The starting nanobody covered a patch of human aspartate dehydrogenase domain-containing protein (ASPDH) centred on an arginine and two prolines near the C-terminus. All structures and binding effects described here were computed, and only experiments could confirm them.

Target sequence: MADRGPWRVGVVGYGRLGQSLVSRLLAQGPELGLELVFVWNRDPGRMAGSVPPSLQLQNLAALGERRPDLVVEVAHPKIIHESGAQILRHANLLVGSPSALSDQTTERQLLEASQHWDHAVFVARGALWGAEDIRRLDAAGGLRSLRVTMATHPDGFRLEGPLAAAHSPGPCTVLYEGPVRGLCPFAPRNSNTMAAAALAAPSLGFDGVIGVLVADTSLTDMHVVDVELSGPRGPTGRSFAVHTRRENPAEPGAVTGSATVTAFWQSLLACCQLPSRPGIHLC

Starting nanobody: QVQLQESGGGLVQPGSSLRLSCAASGFTFSNQWMNWVRQAPGKGPEWVSHINSGGEGTQYKTSVKGRFSISRDNPSKTLYLQMNSLRPEDSAVYYCATESLQYAFDSRGQGTQVTVSS

In silico complex, binder last:
């Protein structure tokens, strides 16, 4: 059915996830109808010797010259804040840092650029299991509460502001409990699953979804995500409820668990097979 | 089981109008966001228009905005696309579709052919 030429893919960010995606795009991309057309990183030295020079983009503002169909952000929410609308002028955008969307100005700018240029904003679901079921329940009016707890070893945090000074005096400490919007600015790299949940449940949004960030010293090689939801009380006084627990193996000190890397690759593949509708879509 | 049946296509000259219909059954139509998607030979599927469950929120691909109008009638479980000022580049098979998290043809009909040719 879809007999389209290769999707032209640009990658913004060359950290662990970016390196994995570039490697997969070079090795498997052509057989999947994908062509890597540029890689950009804030520190271009990170790309030397591993990214062919012809693919290295020196100035992100020049990305349109590579005529990408999709640009994949795997760097930091700051890239989305600063360059997201510019990217959308030229291509669809897959956001790897959905915590950036907790900023209402950024969300508005992306939506406006998306609608103006007919390019979609896709957001990776990351470690969020059941995102489609959450979205479906929310759209049907059946979601009253949604709570996402993320637990990891303190060495796996990259915290900012008041949370950067947070101390873990015991083996298990709750660092934050409250609206996801309040967490994302201070845990921009550790709140992406919570941000994905807020996007899956727009009736609650960033202000209605509750995020819980837990430091647990026993989790030396694991990241844990618990998702708890409930619906309204029915005629019998009972509520629909779901609890999921996802355990992701992770190297000590890792921000991203190994299963999340594979899930992100699947999100990228899905974005290249979808009709692009302007707007912000969880993928 | 979700069933969608498109109709109203045909062969017309440039500048003509057509009204596409999509009859829905097997699900609660009034709870679903609905889309029109089209596919020309040798091309990937292309999103055309969106309507929310209540019918008050609509969205259009830039190239059809001002020419096409999406609407729905929830009591009769029918989705519509009014296409005015048709151009040769509008020629395609048109599908109605429910929207999923994956934003693809999770549920769509057989399509209806629109051919705009002098």
């Amino acid at each position: 059915m879809a007999d389209r030429g290769p999707w032209r893919v640009g990658v913004v960010g060359y950290g662990r996830l970016g390196q994995s995606l570039v490697s997969r795009l070079l090795a498997q991309g052509p057989e999947l109808g994908l062509e890597l057309v540029f890689v950009w990183n804030r520190d271009p030295g990170r790309m030397a010797g591993s990214v062919p020079p012809s693919l290295q983009l020196q100035n992100l503002a020049a990305l349109g010259e590579r005529r990408p169909d999709l640009v994949v952000e795997v760097a930091h929410p700051k890239i989305i804040h600063e360059s997201g609308a510019q990217i959308l002028r030229h291509a669809n955008l897959l956001v790897g840092s959905p915590s950036a969307l907790s900023d209402q100005t950024t969300e508005r700018q992306l939506l406006e650029a998306s609608q103006h240029w007919d390019h979609a904003v896709f957001v990776a679901r990351g470690a969020l299991w059941g995102a489609e079921d959450i979205r479906r329940l929310d759209a049907a009016g059946g979601l009253r509460s949604l709570r996402v707890t993320m637990a990891t070893h303190p060495d796996g945090f990259r915290l900012e502001g008041p949370l950067a000074a947070a101390h873990s005096p015991g083996p298990c400490t709750v660092l934050y409990e409250g609206p996801v919007r309040g967490l994302c600015p201070f845990a921009p790299r550790n709140s992406n699953t919570m941000a994905a949940a807020a996007l899956a449940a727009p009736s609650l949004g960033f202000d209605g979804v509750i995020g819980v960030l837990v430091a647990d010293t026993s989790l030396t090689d694991m990241h844990v995500v618990d998702v708890e939801l409930s619906g309204p009380r029915g005629p019998t006084g009972r509520s629909f409820a779901v609890h999921t627990r996802r355990e992701n193996p992770a190297e000590p000190g890792a921000v991203t668990g190994s299963a999340t890397v594979t899930a992100f690759w699947q999100s990228l593949l899905a974005c290249c097979q979808l009709p692009s509708r302007p707007g912000i879509h969880l993928c | 089981q979700v069933q969608l049946q498109e109709s109203g296509g045909g062969l017309v000259q440039p500048g003509s109008s057509l009204r596409l219909s999509c009859a829905a059954s097997g699900f609660t139509f009034s709870n679903q966001w609905m889309n029109w998607v089209r596919q020309a030979p040798g091309k990937g599927p292309e999103w055309v228009s969106h309507i929310n469950s209540g019918g008050e929120g609509t969205q259009y691909k830039t190239s059809v905005k001002g020419r096409f109008s999406i609407s729905r009638d929830n009591p009769s479980k029918t989705l519509y696309l009014q296409m005015n000022s048709l151009r040769p580049e509008d020629s395609a098979v048109y599908y109605c579709a429910t929207e999923s998290l994956q934003y693809a043809f999770d549920s769509r009909g057989q399509g209806t052919q629109v051919t705009v040719s002098s």

Residues were numbered sequentially along each chain, not by an antibody scheme. In the starting model, binder H50 and Q59 hydrogen-bonded to target R277, and binder E99 formed a salt bridge with it. Binder P45, W47 and F105 lay against the same stretch, at target P275, R277 and P278. Each mutant of the binder was made from, and compared with, the baseline, the best design up to that point.

Q59->Y replaced the CDR2 glutamine that hydrogen-bonded to target R277. The mutant ranked far lower. It could not be placed reliably on the target, so no contacts explained the result.

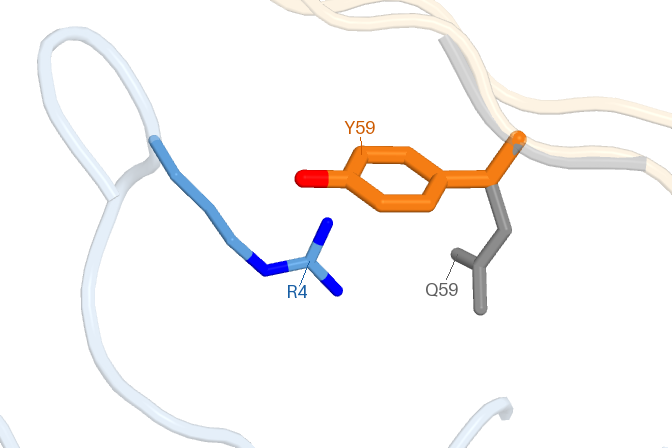
Q59->Y near target R4, with the old binder laid onto the new pose, the old side chain gray, the new one orange and target residues blue. Each close-up shows one of several predicted models, with close polar atoms joined by dashes; only those that persist from model to model count as bonds in the text.

Q59->N shortened the same partner of target R277 by one methylene group. This was predicted to improve binding greatly, and the mutant became the baseline. The nanobody shifted to another surface, where N59 rested against target I210. The gain probably reflected the new interface as a whole more than this single contact.

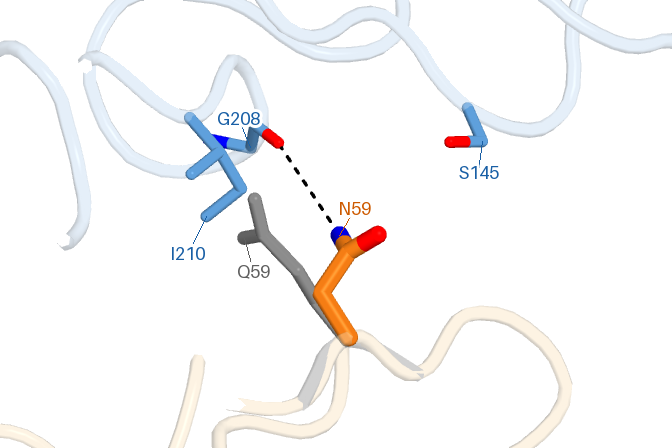
Q59->N with target S145, G208 and I210, the old binder superimposed on the new pose.

E56->S removed a CDR2 carboxylate that only grazed target R144. The design ranked lower, although the backbone of S56 hydrogen-bonded to R144. Binder S100 lost its hydrogen bond to target D207, and binder E99 came close to that like-charged aspartate. This repulsion, or weaker attraction to R144, may have contributed.

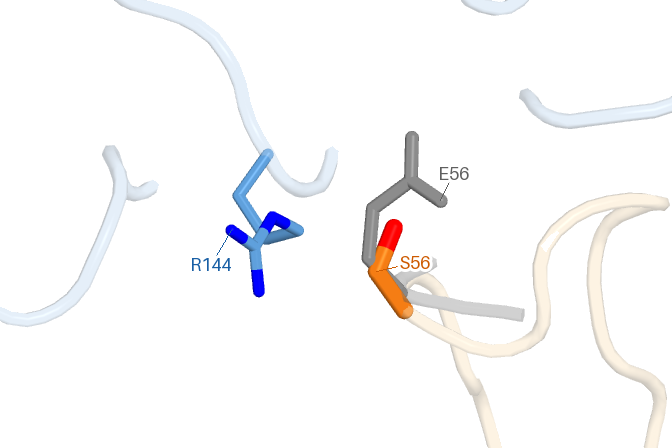
E56->S beside target R144.

E56->N put a neutral amide in place of the same glutamate near target R144. It was predicted to impair binding. N56 remained at the edge of contact with R144, and the bond from binder S100 to target D207 was again lost. A new hydrogen bond from binder N59 to target S145 apparently did not compensate.

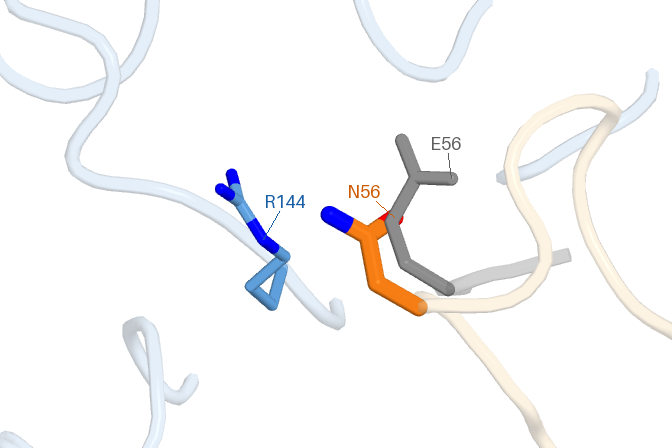
E56->N beside target R144.

E56->D kept the negative charge near target R144 on a shorter side chain. Ranking slightly higher, this mutant became the baseline. D56 still scarcely reached R144, and binder S100 lost its bond here too, so that loss could not account for the differences among the three mutants. The series suggested a preference for an acid near the arginine, since opposite charges attract without close packing.

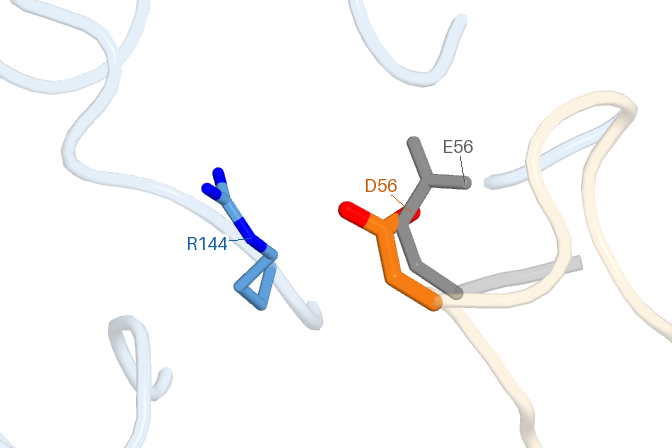
E56->D beside target R144.

L101->H altered a CDR3 leucine that lay against target R181 and G182. The ranking was essentially unchanged, and leucine was retained. H101 touched only G182. Binder S100 regained its bond to target D207 while binder W33 lost contact with target L204, changes that may have offset each other.

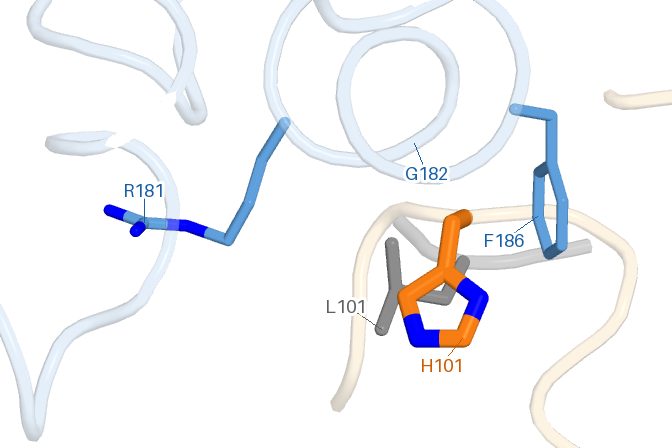
L101->H with target R181, G182 and F186.

G57->M/S100->G changed a CDR2 glycine with no consistent target contact and a CDR3 serine that touched target P179. The pair was predicted to improve binding and was carried forward. M57 reached target R144 and L204, whereas G100 merely brushed target Y176, P179 and G182. Added nonpolar packing by methionine was a plausible cause, but neither mutation was tested alone.

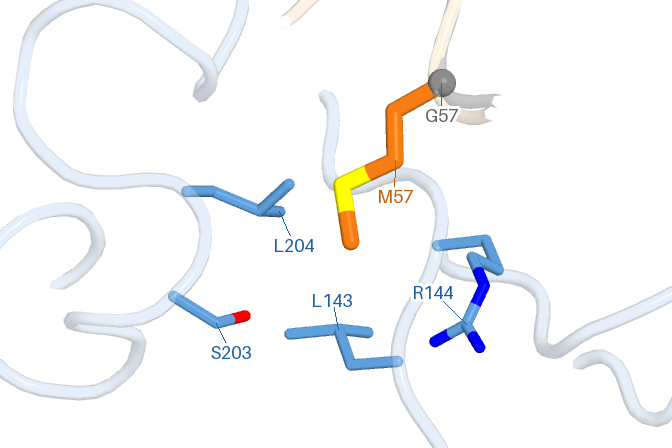
G57->M with target L143, R144, S203 and L204.

W33->K replaced the CDR1 tryptophan that covered target L204, D207 and G208. A large impairment of binding was predicted. K33 hydrogen-bonded to the L204 backbone and touched D207, but binder Q102 and Y103 lost their contacts with target Y176 and P162, respectively. A flexible, charged chain probably could not substitute for the broad indole ring, even beside an aspartate.

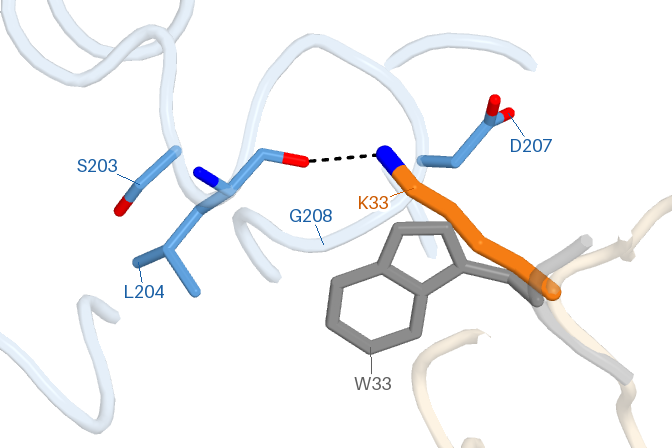
W33->K with target S203, L204, D207 and G208.

Q102->R introduced a positive charge where a CDR3 glutamine leaned on target Y176. This mutant ranked lower. R102 made only glancing contact with target R181 and G182, and binder L101 took up contact with Y176. The longer, charged side chain may have been poorly suited to the vicinity of another arginine.

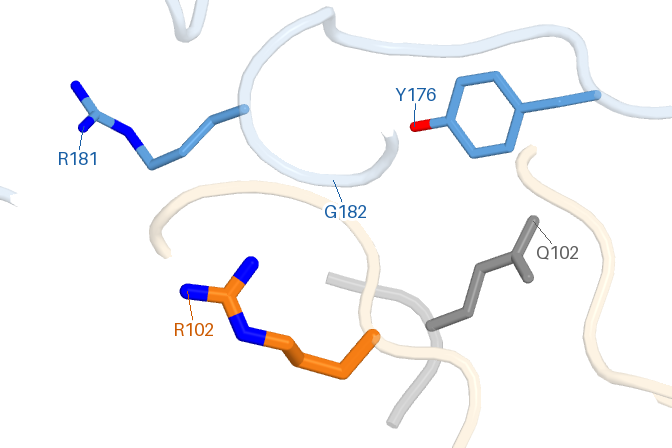
Q102->R with target Y176, R181 and G182.

Q102->P exchanged the same neighbour of target Y176 for a cyclic residue. The mutant ranked higher and became the baseline. P102 kept the Y176 contact, so the contacts alone did not explain the gain. Proline restricts the backbone and may have held CDR3 in a suitable conformation.

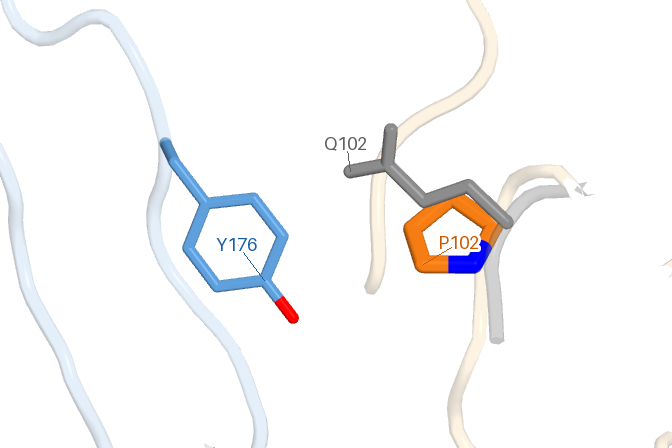
Q102->P against target Y176.

W33->M placed a flexible, nonpolar side chain where tryptophan spanned target L204, D207 and G208. The mutation was predicted to impair binding. Of those partners M33 retained only D207, and binder L101 lost contact with target R181 and G182. Together with the lysine result, this suggested that position 33 needed breadth as well as hydrophobicity.

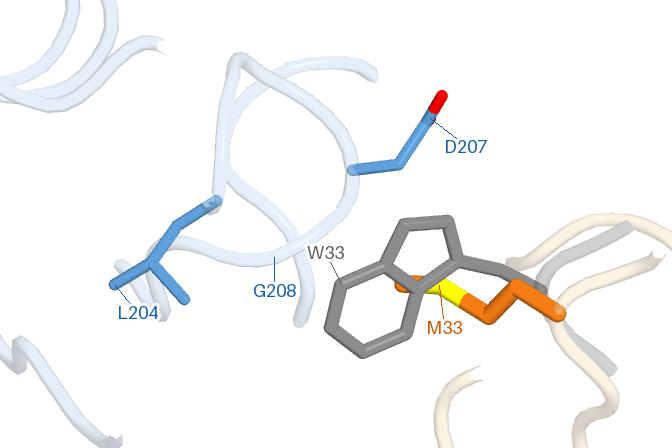
W33->M with target L204, D207 and G208.

W33->H/H50->D changed that tryptophan along with a CDR2 histidine, which hydrogen-bonded to the backbone of target D207 and touched target G208 and I210. The double mutant ranked far lower and yielded no dependable binding orientation. A smaller ring or an added acid near D207 could have been responsible, but their effects could not be separated.

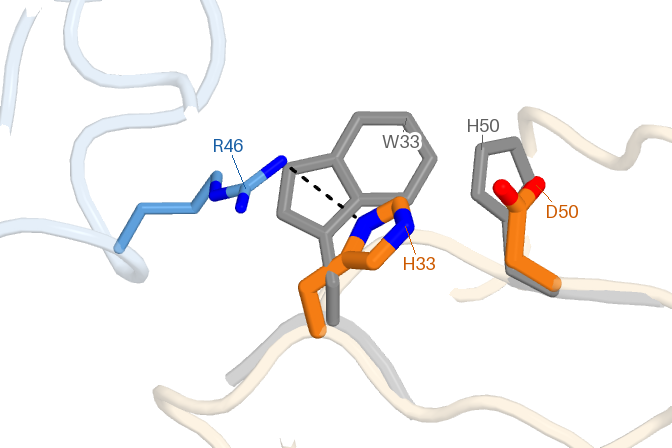
W33->H/H50->D with target R46, the old binder superimposed on the new pose.

H50->I made position 50 aliphatic, removing the ring that contacted target D207, G208 and I210. It ranked slightly lower. I50 touched D207 without the backbone hydrogen bond, and binder N59 switched its hydrogen bond from target S145 to R147. Loss of the polar link to D207 was a likely cost, perhaps softened by new contacts such as binder W47 with target E177.

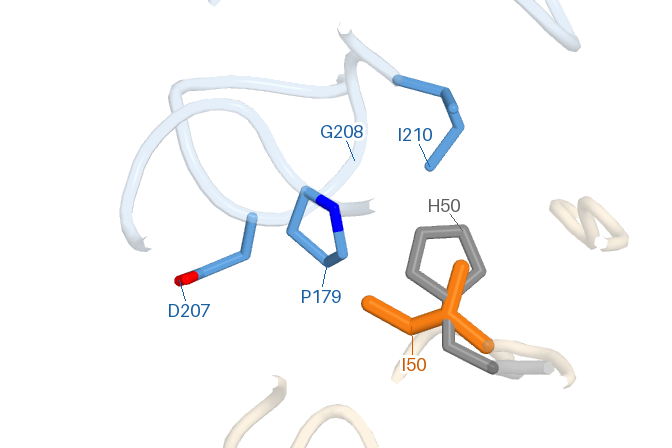
H50->I with target P179, D207, G208 and I210.

H50->N/Y103->W replaced the histidine bonded to target D207 and enlarged a CDR3 tyrosine that sat on target P162 and F186. The combination was predicted to improve binding slightly and was kept. N50 preserved the bond to the D207 backbone, binder N59 gained one to the backbone of target G208, and W103 extended across target P162, L163, Y176 and F186. Either wider aromatic coverage or the rearranged hydrogen bonds may have helped.

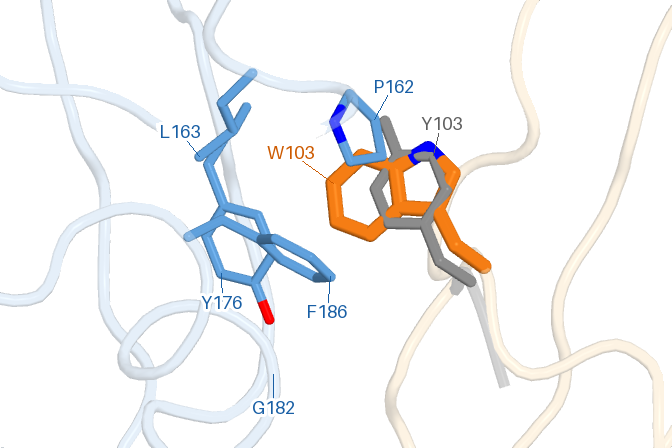
Y103->W with target P162, L163, Y176, G182 and F186.

The best design overall carried H50->N/E56->D/G57->M/Q59->N/S100->G/Q102->P/Y103->W. It ranked far higher than the start, and its interface was modelled with confidence.

Final nanobody: QVQLQESGGGLVQPGSSLRLSCAASGFTFSNQWMNWVRQAPGKGPEWVSNINSGGDMTNYKTSVKGRFSISRDNPSKTLYLQMNSLRPEDSAVYYCATEGLPWAFDSRGQGTQVTVSS

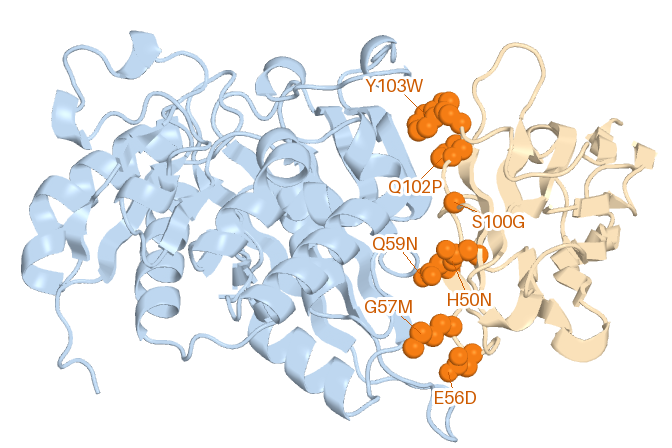
The final complex, with the target pale blue, the binder pale orange and side chains that differ from the start as orange spheres.

Overall, the predictions favored a binder that spread large nonpolar side chains over the surface around target Y176 and D207. Binder W33 covered target L204, D207 and G208, while binder W47 covered target G178, P179 and I210. Binder W103 lay on the patch of target P162, L163, Y176 and F186, and binder M57 reached target R144 and L204, although each of these two was tested only in a pair. Proline was preferred at binder position 102.

The favored polar residues were short: asparagines at binder positions 50 and 59, bonding to the target backbone at D207 and G208, and an aspartate at position 56 near target R144. Binder K61 and T62, which were never varied, added a salt bridge and hydrogen bonds to target E177. The predictions argued against replacing the binder's W33, neutralizing position 56, or introducing tyrosine at 59, arginine at 102 or, more mildly, isoleucine at 50.